Editing a minibinder against gamma-glutamylcyclotransferase

The target is gamma-glutamylcyclotransferase from a Saprospiraceae bacterium.

Target sequence: MIPRSLEALIPETLFVYGTLRLEYTNEAAQRIRAECVYIGQGLIHGKLLDLGNYPGAIFSNEKASWIYGQCFRLPPSSGPLLQFLDDYEGDEYRREVYEVSCWHGRILVMSYHLKKLRDAPVIQHGDWYTYQTRRDSKKLS

Starting binder sequence: MSLVEILFFLFGGEYKPEEAAEEVVKSNPNLTYEEIKKRAEEFYEMKKEYNPNAKKILEEFLKYAKEAKEKASQ

This is the structural model for those sequences.
């Protein structure tokens, strides 16, 4: 049954791969944890770029690499939260619908992608937190 | 589900090594144990510095993956 999920054209799930992940303590990440329900890990194909203090994803259907992230079920009245997140992400990003590979199957989610490809380092393994932690620990030495 | 996907989920800490190993062998019947081991070790190296359970996860996963491959060949 397909599209079955056409009635779910407005996905109830948010996929986060950068500074909104569980490992971060900024206000936006904490608000997601307070208002949403974590439902598991997910993967989307794409290119993950190192933009310095935060990453940017260019999602694609090409099977070149995976971007690792976390899925959260949005609250029933998600409009205020989504507006807050749209403001937090700013004009560099756009929120759109993507298919995420999860342990139990594939689901549709909303996620923020970088609007414009940038000349920036590519994170080959697709995991921002692992990359940032390693990169930043070398700077502190 | 591909080996790479399963390893991402395994080293994220949310799935048991036995469950992941069974899924790898079931979903990727043509992979040899050595191919599975090589990729699992690469993920361990990526995760070991900030996941204190990464070594235990790797060891248990490899044990169960070897057992699952042996059973599949019987």
């Amino acid at each position: 049954m397909i599209p079955r999920s056409l009635e779910a054209l407005i996905p109830e799930t948010l996929f986060v791969y950068g500074t909104l992940r569980l490992e971060y303590t900024n206000e936006a990440a904490q608000r997601i944890r307070a208002e949403c329900v974590y439902i598991g890990q997910g993967l989307i194909h794409g290119k993950l770029l190192d933009l310095g203090n935060y990453p940017g994803a260019i999602f694609s259907n090409e099977k070149a690499s995976w971007i690792y992230g976390q899925c959260f079920r949005l609250p029933p009245s998600s409009g205020p939260l989504l507006q807050f997140l749209d403001d937090y992400e700013g004009d560099e990003y756009r929120r759109e619908v993507y298919e995420v590979s999860c342990w139990h199957g594939r689901i549709l989610v909303m996620s923020y992608h970088l609007k414009k490809l940038r000349d920036a380092p590519v994170i080959q393994h697709g995991d921002w937190y692992t990359y940032q932690t390693r990169r930043d620990s070398k700077k502190l030495s | 589900m591909s080996l790479v996907e399963i390893l991402f989920f395994l080293f994220g800490g949310e799935y048991k090594p036995e469950e992941a190993a069974e899924e790898v062998v079931k979903s990727n019947p043509n992979l040899t144990y050595e191919e599975i081991k090589k990729r699992a070790e690469e993920f361990y190296e990526m995760k070991k510095e900030y996941n204190p359970n990464a070594k235990k996860i790797l060891e248990e996963f490899l044990k169960y993956a070897k057992e699952a491959k042996e059973k599949a060949s019987q």

All structures and outcomes here are computed predictions, and none has been tested by experiment.

What happens when the starting binder takes I6->F, E19->M and M46->N together? It comes out far behind in the prediction, with no reliable placement on the target. I6 and E19 originally lie against target W103, with E19 also hydrogen bonding to it, while M46 meets target H125. No single edit can be blamed.

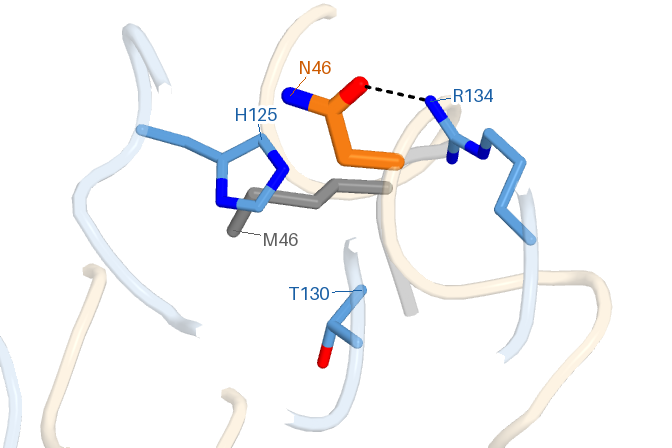
M46->N near target H125, T130 and R134, with the old side chain gray, the new one orange and target residues blue. Dashes in these pictures mark polar contacts in a single prediction; a bond that most other predictions lack is treated as absent in the text.

How does S2->D fare alone? It is predicted to be strongly deleterious. S2, in the binder's opening loop, has no lasting hold on the target, so its contacts do not explain why the binding position becomes uncertain.

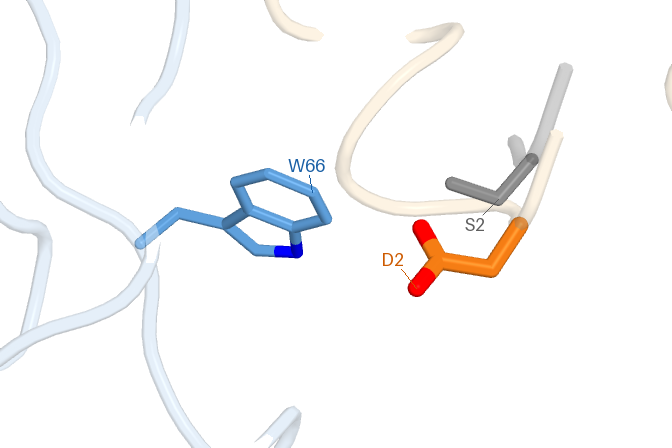
S2->D beside target W66.

What about L58->I, in the binder's fourth helix? This edit comes out behind in the prediction. Neither side chain engages the target, so any effect is presumably indirect.

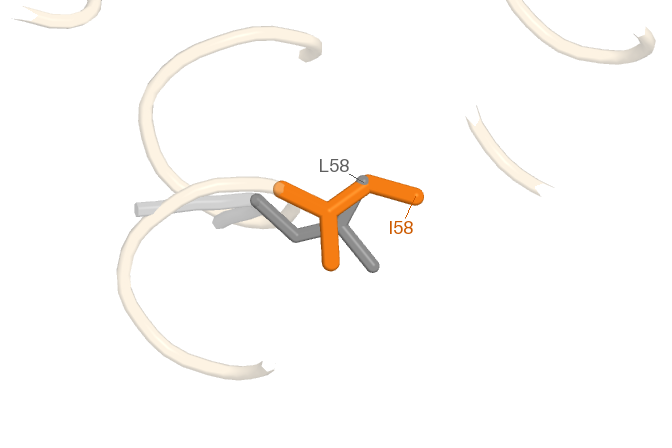
L58->I, with no target residue near enough to draw.

What do F8->M, Y15->I and Y44->L do together? They are predicted to boost binding, and the variant becomes the current lead. In the first helix, M8 keeps the contacts of F8 with target L43 and Y68 and adds W66, perhaps because a flexible methionine adapts to that hydrophobic patch. I15 rests against target W103 as Y15 did, and position 44 stays off the interface. The credit belongs to the group.

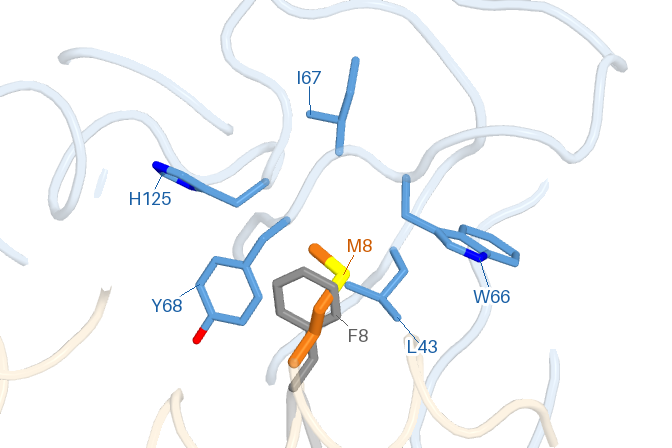
F8->M among target L43, W66, I67, Y68 and H125.

How does the current lead respond to S2->T with I6->N? The pair is predicted to be very harmful, leaving no dependable docking position. S2 only grazes target W66, whereas I6 sits against target W103. A polar asparagine may suit that ring poorly, though the edits are not separated.

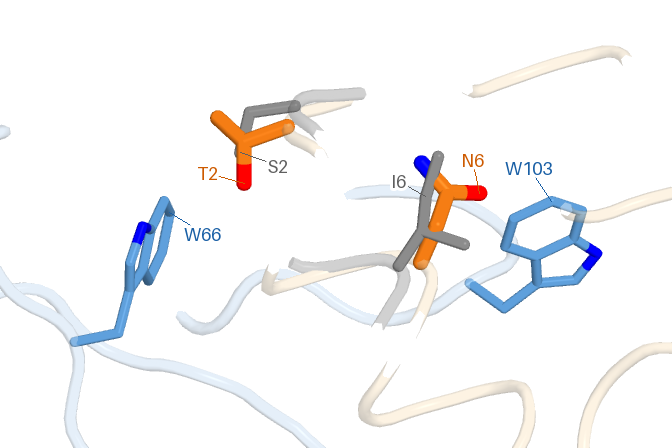
S2->T and I6->N with target W66 and W103.

What follows from S2->Y with E45->K? Predicted binding is greatly diminished. Y2 still only brushes target W66, and position 45 remains clear of the target. Elsewhere, binder V4 gains contact with W66, the backbone hydrogen bond to target Q41 passes from binder F9 to G12, and binder E14 loses target Y38. This suggests a shifted interface, though the edited residues' contacts do not show why.

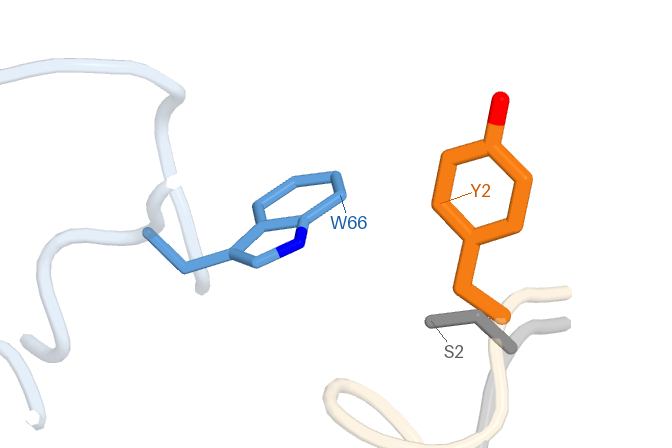
S2->Y next to target W66.

What is the effect of E14->R? It is predicted to be highly deleterious, and the binder has no trustworthy placement. E14, in a loop, hydrogen bonds to target Y38 and lies against Y38 and Q41. Arginine is longer and oppositely charged, and probably cannot replace a carboxylate that accepts a bond from the tyrosine hydroxyl.

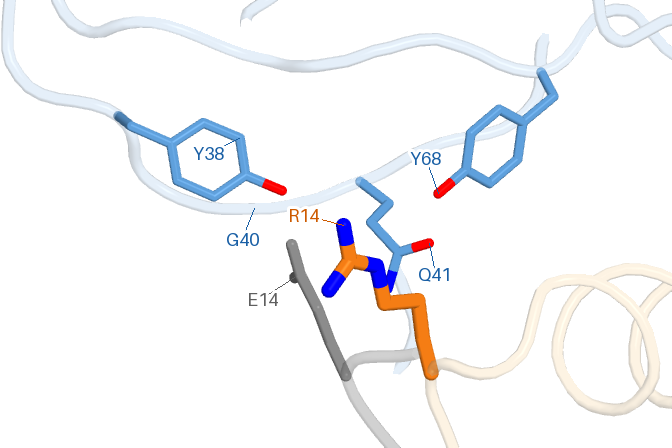
E14->R with target Y38, G40, Q41 and Y68.

Where do F9->H, G12->A and E45->L leave the design? Far behind in the prediction, without a credible bound arrangement. F9 nestles among target Q41, L43, C102 and W103 and makes a backbone hydrogen bond to Q41. G12 skims target Q41 and Y68, and E45 has no regular partner there. The more polar histidine is a plausible cause, but the other edits may contribute.

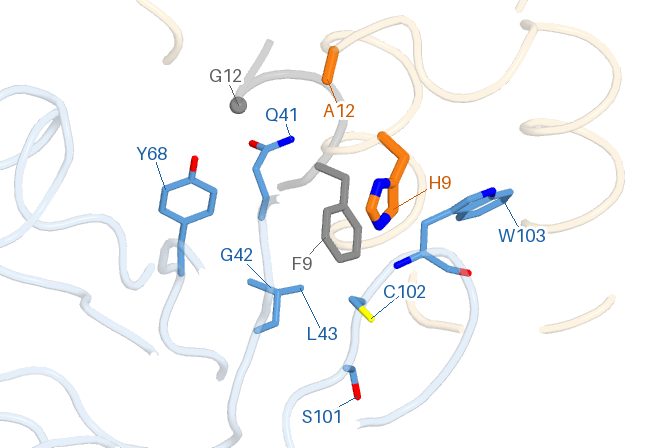
F9->H and G12->A with target Q41, G42, L43, Y68, S101, C102 and W103.

What does combining I6->L, I15->F and E23->Q do? It is predicted to diminish binding severely, and the binder's location becomes uncertain. All the original residues touch target W103. The substitutions are fairly conservative, so the fit around this tryptophan may be exacting, although any one could be responsible.

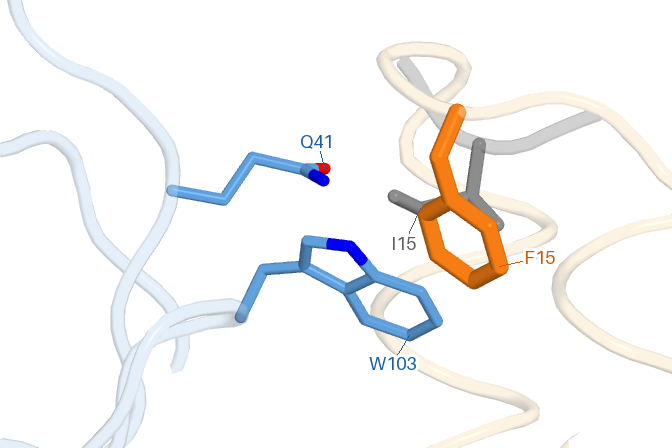
I15->F near target Q41 and W103.

And F9->T on its own? The edit is predicted to be very harmful, with no convincing complex. Threonine is too small to span target Q41, L43, C102 and W103 as phenylalanine does. Together with the histidine variant, this suggests that the site prefers a large, nonpolar side chain.

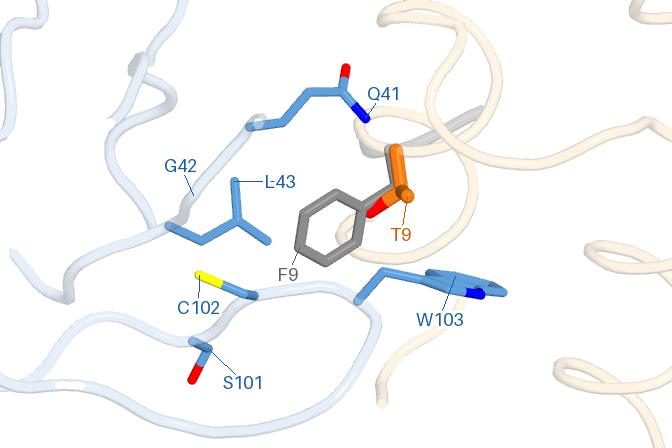
F9->T, with the variant overlaid on the earlier design's pose, amid target Q41, G42, L43, S101, C102 and W103.

What happens when S2->D and L58->I are made together on the current lead? The variant comes out ahead in the prediction, and both edits carry forward. D2 only grazes target W66, like S2, and I58 stays off the interface. Binder Y50 gains target H125 and Y131, while binder M8 loses target Y68 and binder K47 loses its salt bridge to target D127. Each edit fared worse alone in the starting design, so the pairing or the changed background seems to matter.

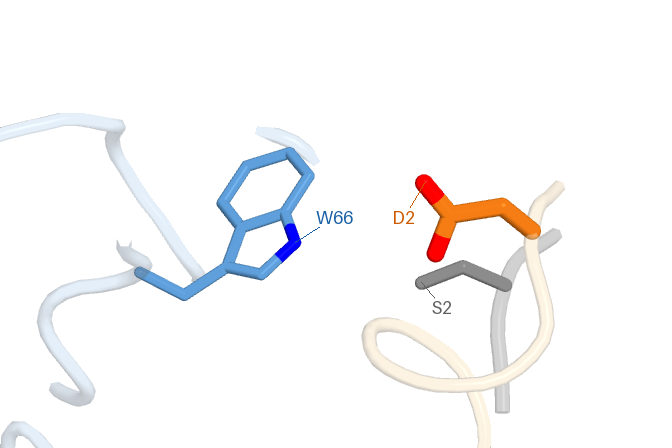
S2->D alongside target W66.

How does the loop edit N28->H turn out? It is predicted to be strongly deleterious. Neither residue engages the target, yet binder E14 loses target Y38, and the backbone bond to target Q41 moves from binder F9 to G12. Local contacts offer no explanation for this rearrangement.

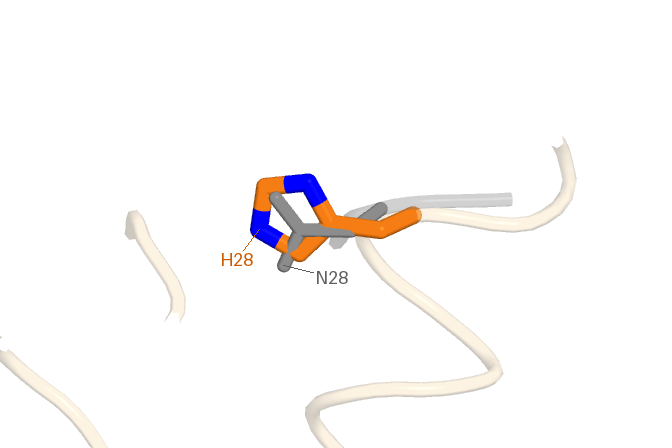
N28->H, with no target residue in drawing range.

What comes of E14->G with I15->T? The pair falls far behind in the prediction. G14 makes a backbone hydrogen bond to target Q41 but has no side chain for target Y38, while T15 still meets target W103. Binder G12 also bonds to Q41 as F9 loses its bond, and binder E49 parts from target R134 and K138. The new backbone bonds apparently do not compensate.

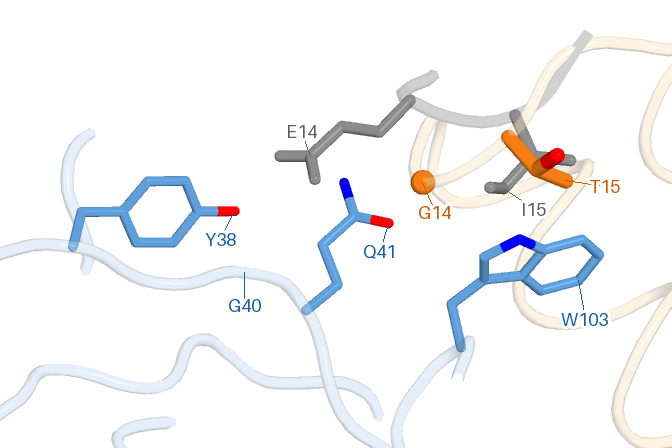
E14->G and I15->T with target Y38, G40, Q41 and W103.

What does the charge reversal K56->E do? It is predicted to be neutral, and the current lead stands. This fourth-helix position makes no sustained target contact with either charge, which fits the lack of change.

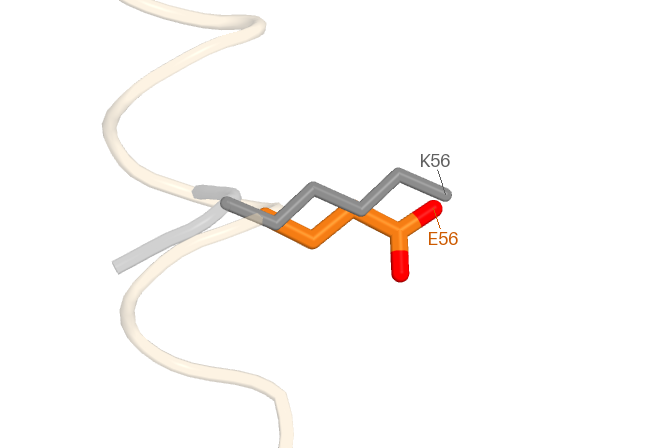
K56->E, with no target residue close enough to show.

How about Y50->K, in the third helix? This is predicted to diminish binding sharply. Y50 lies against target H125, T130, Y131 and R134, and lysine holds none of them. Binder E49 also loses target R134 and K138. Binder M8, M46 and K47 pick up target Y68, Q124 and D127 respectively, but the broad ring probably supplies packing that these cannot replace.

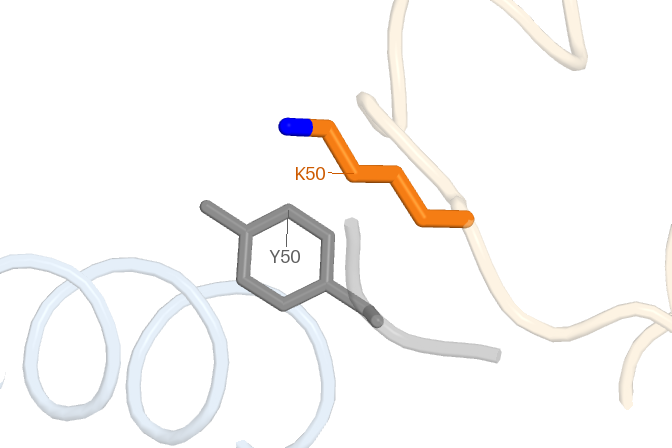
Y50->K, with the old binder overlaid on the new pose and no target residue near enough to draw.

What results from E19->K with M46->H? The combination is predicted to be very harmful. K19 still touches target W103 but lacks the glutamate's hydrogen bond, and H46 gives up the methionine's contact with target H125. Binder E49 also loses its salt bridge to target R134, and binder Y50 loses target T130. Both ends of the interface change, so the cause is unresolved.

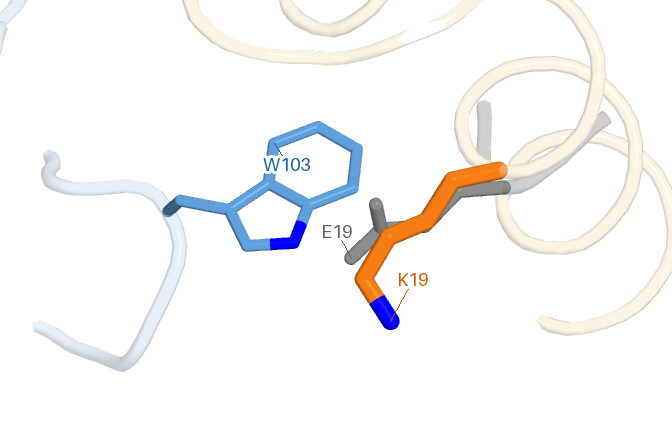
E19->K beside target W103.

What is the outcome of K47->V? It is predicted to be beneficial and joins the current lead. K47 leans on target H125, whereas the shorter valine only brushes it. With no contact gained, the interface does not explain the improvement.

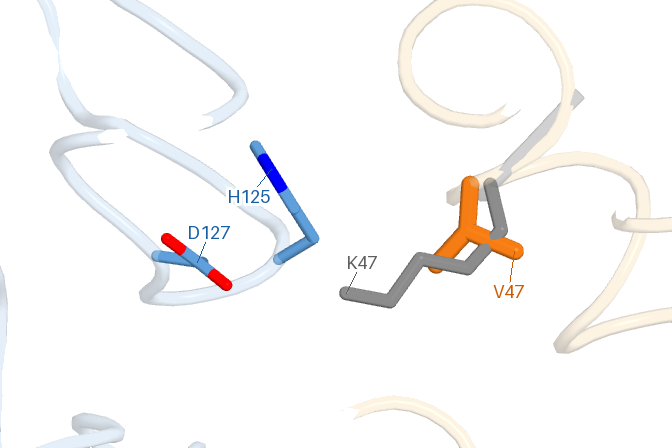
K47->V near target H125 and D127.

What does M46->N do by itself? It is predicted to be harmless but brings no gain, so M46 stays. Asparagine only skims target H125, suggesting that close packing here is dispensable. It also points to I6->F or E19->M as the trouble in the first trial, although the background differs.

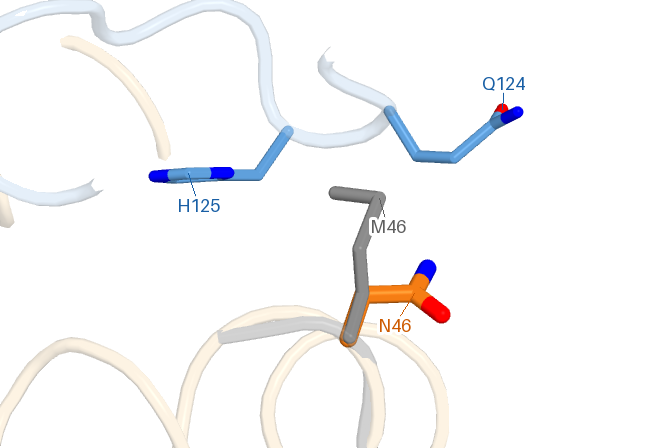
M46->N with target Q124 and H125.

How do G12->H, E14->T and V47->Y perform together? They come out far behind in the prediction. H12 reaches target Y68 and hydrogen bonds to target D127, Y47 lies against target H125 and bonds to its backbone, and binder E5 gains a salt bridge to target R106. However, T14 bonds to target Q41 instead of Y38, and binder F9 loses both its packing and its bond with Q41. The added contacts seem not to offset those losses.

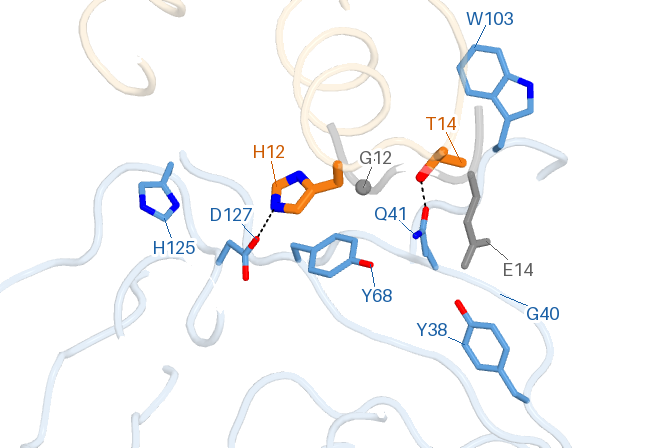
G12->H and E14->T with target Y38, G40, Q41, Y68, W103, H125 and D127.

The best design overall carries S2->D, F8->M, Y15->I, Y44->L, K47->V and L58->I. It comes out far ahead of the start in the prediction, with a confidently modelled interface.

Final binder sequence: MDLVEILMFLFGGEIKPEEAAEEVVKSNPNLTYEEIKKRAEEFLEMVKEYNPNAKKIIEEFLKYAKEAKEKASQ

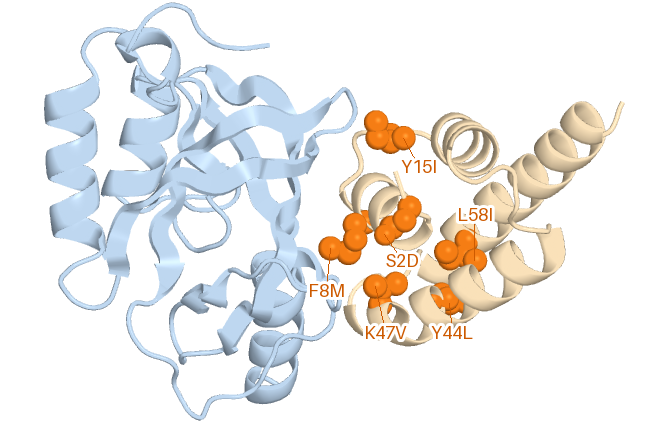
The whole final complex, with the target pale blue, the binder pale orange and side chains that differ from the start as orange spheres.

So what does this target want from a binder? The predictions favor nonpolar cover for target L43, W66 and W103. Binder F9 is central, with its large ring against L43, C102 and W103 and its backbone bonded to target Q41. Binder M1, I6, I15 and E23 surround W103, while M8 and E5 cover L43 and W66, with E5 also hydrogen bonding to target S101. Glutamate at binder position 14 supplies the bond to target Y38, and every variant replacing it fares far worse.

At the other end, the predictions favor an aromatic Y50 against target H125, T130, Y131 and R134, beside an acidic E49 paired with target R134 and K138. Binder position 46 tolerates asparagine, 47 does well with valine, and 56 accepts either charge. The predictions disfavor small or polar residues at binder position 9, positive charge at 14 or 50, and new contacts gained at the expense of the F9 and E14 hydrogen bonds.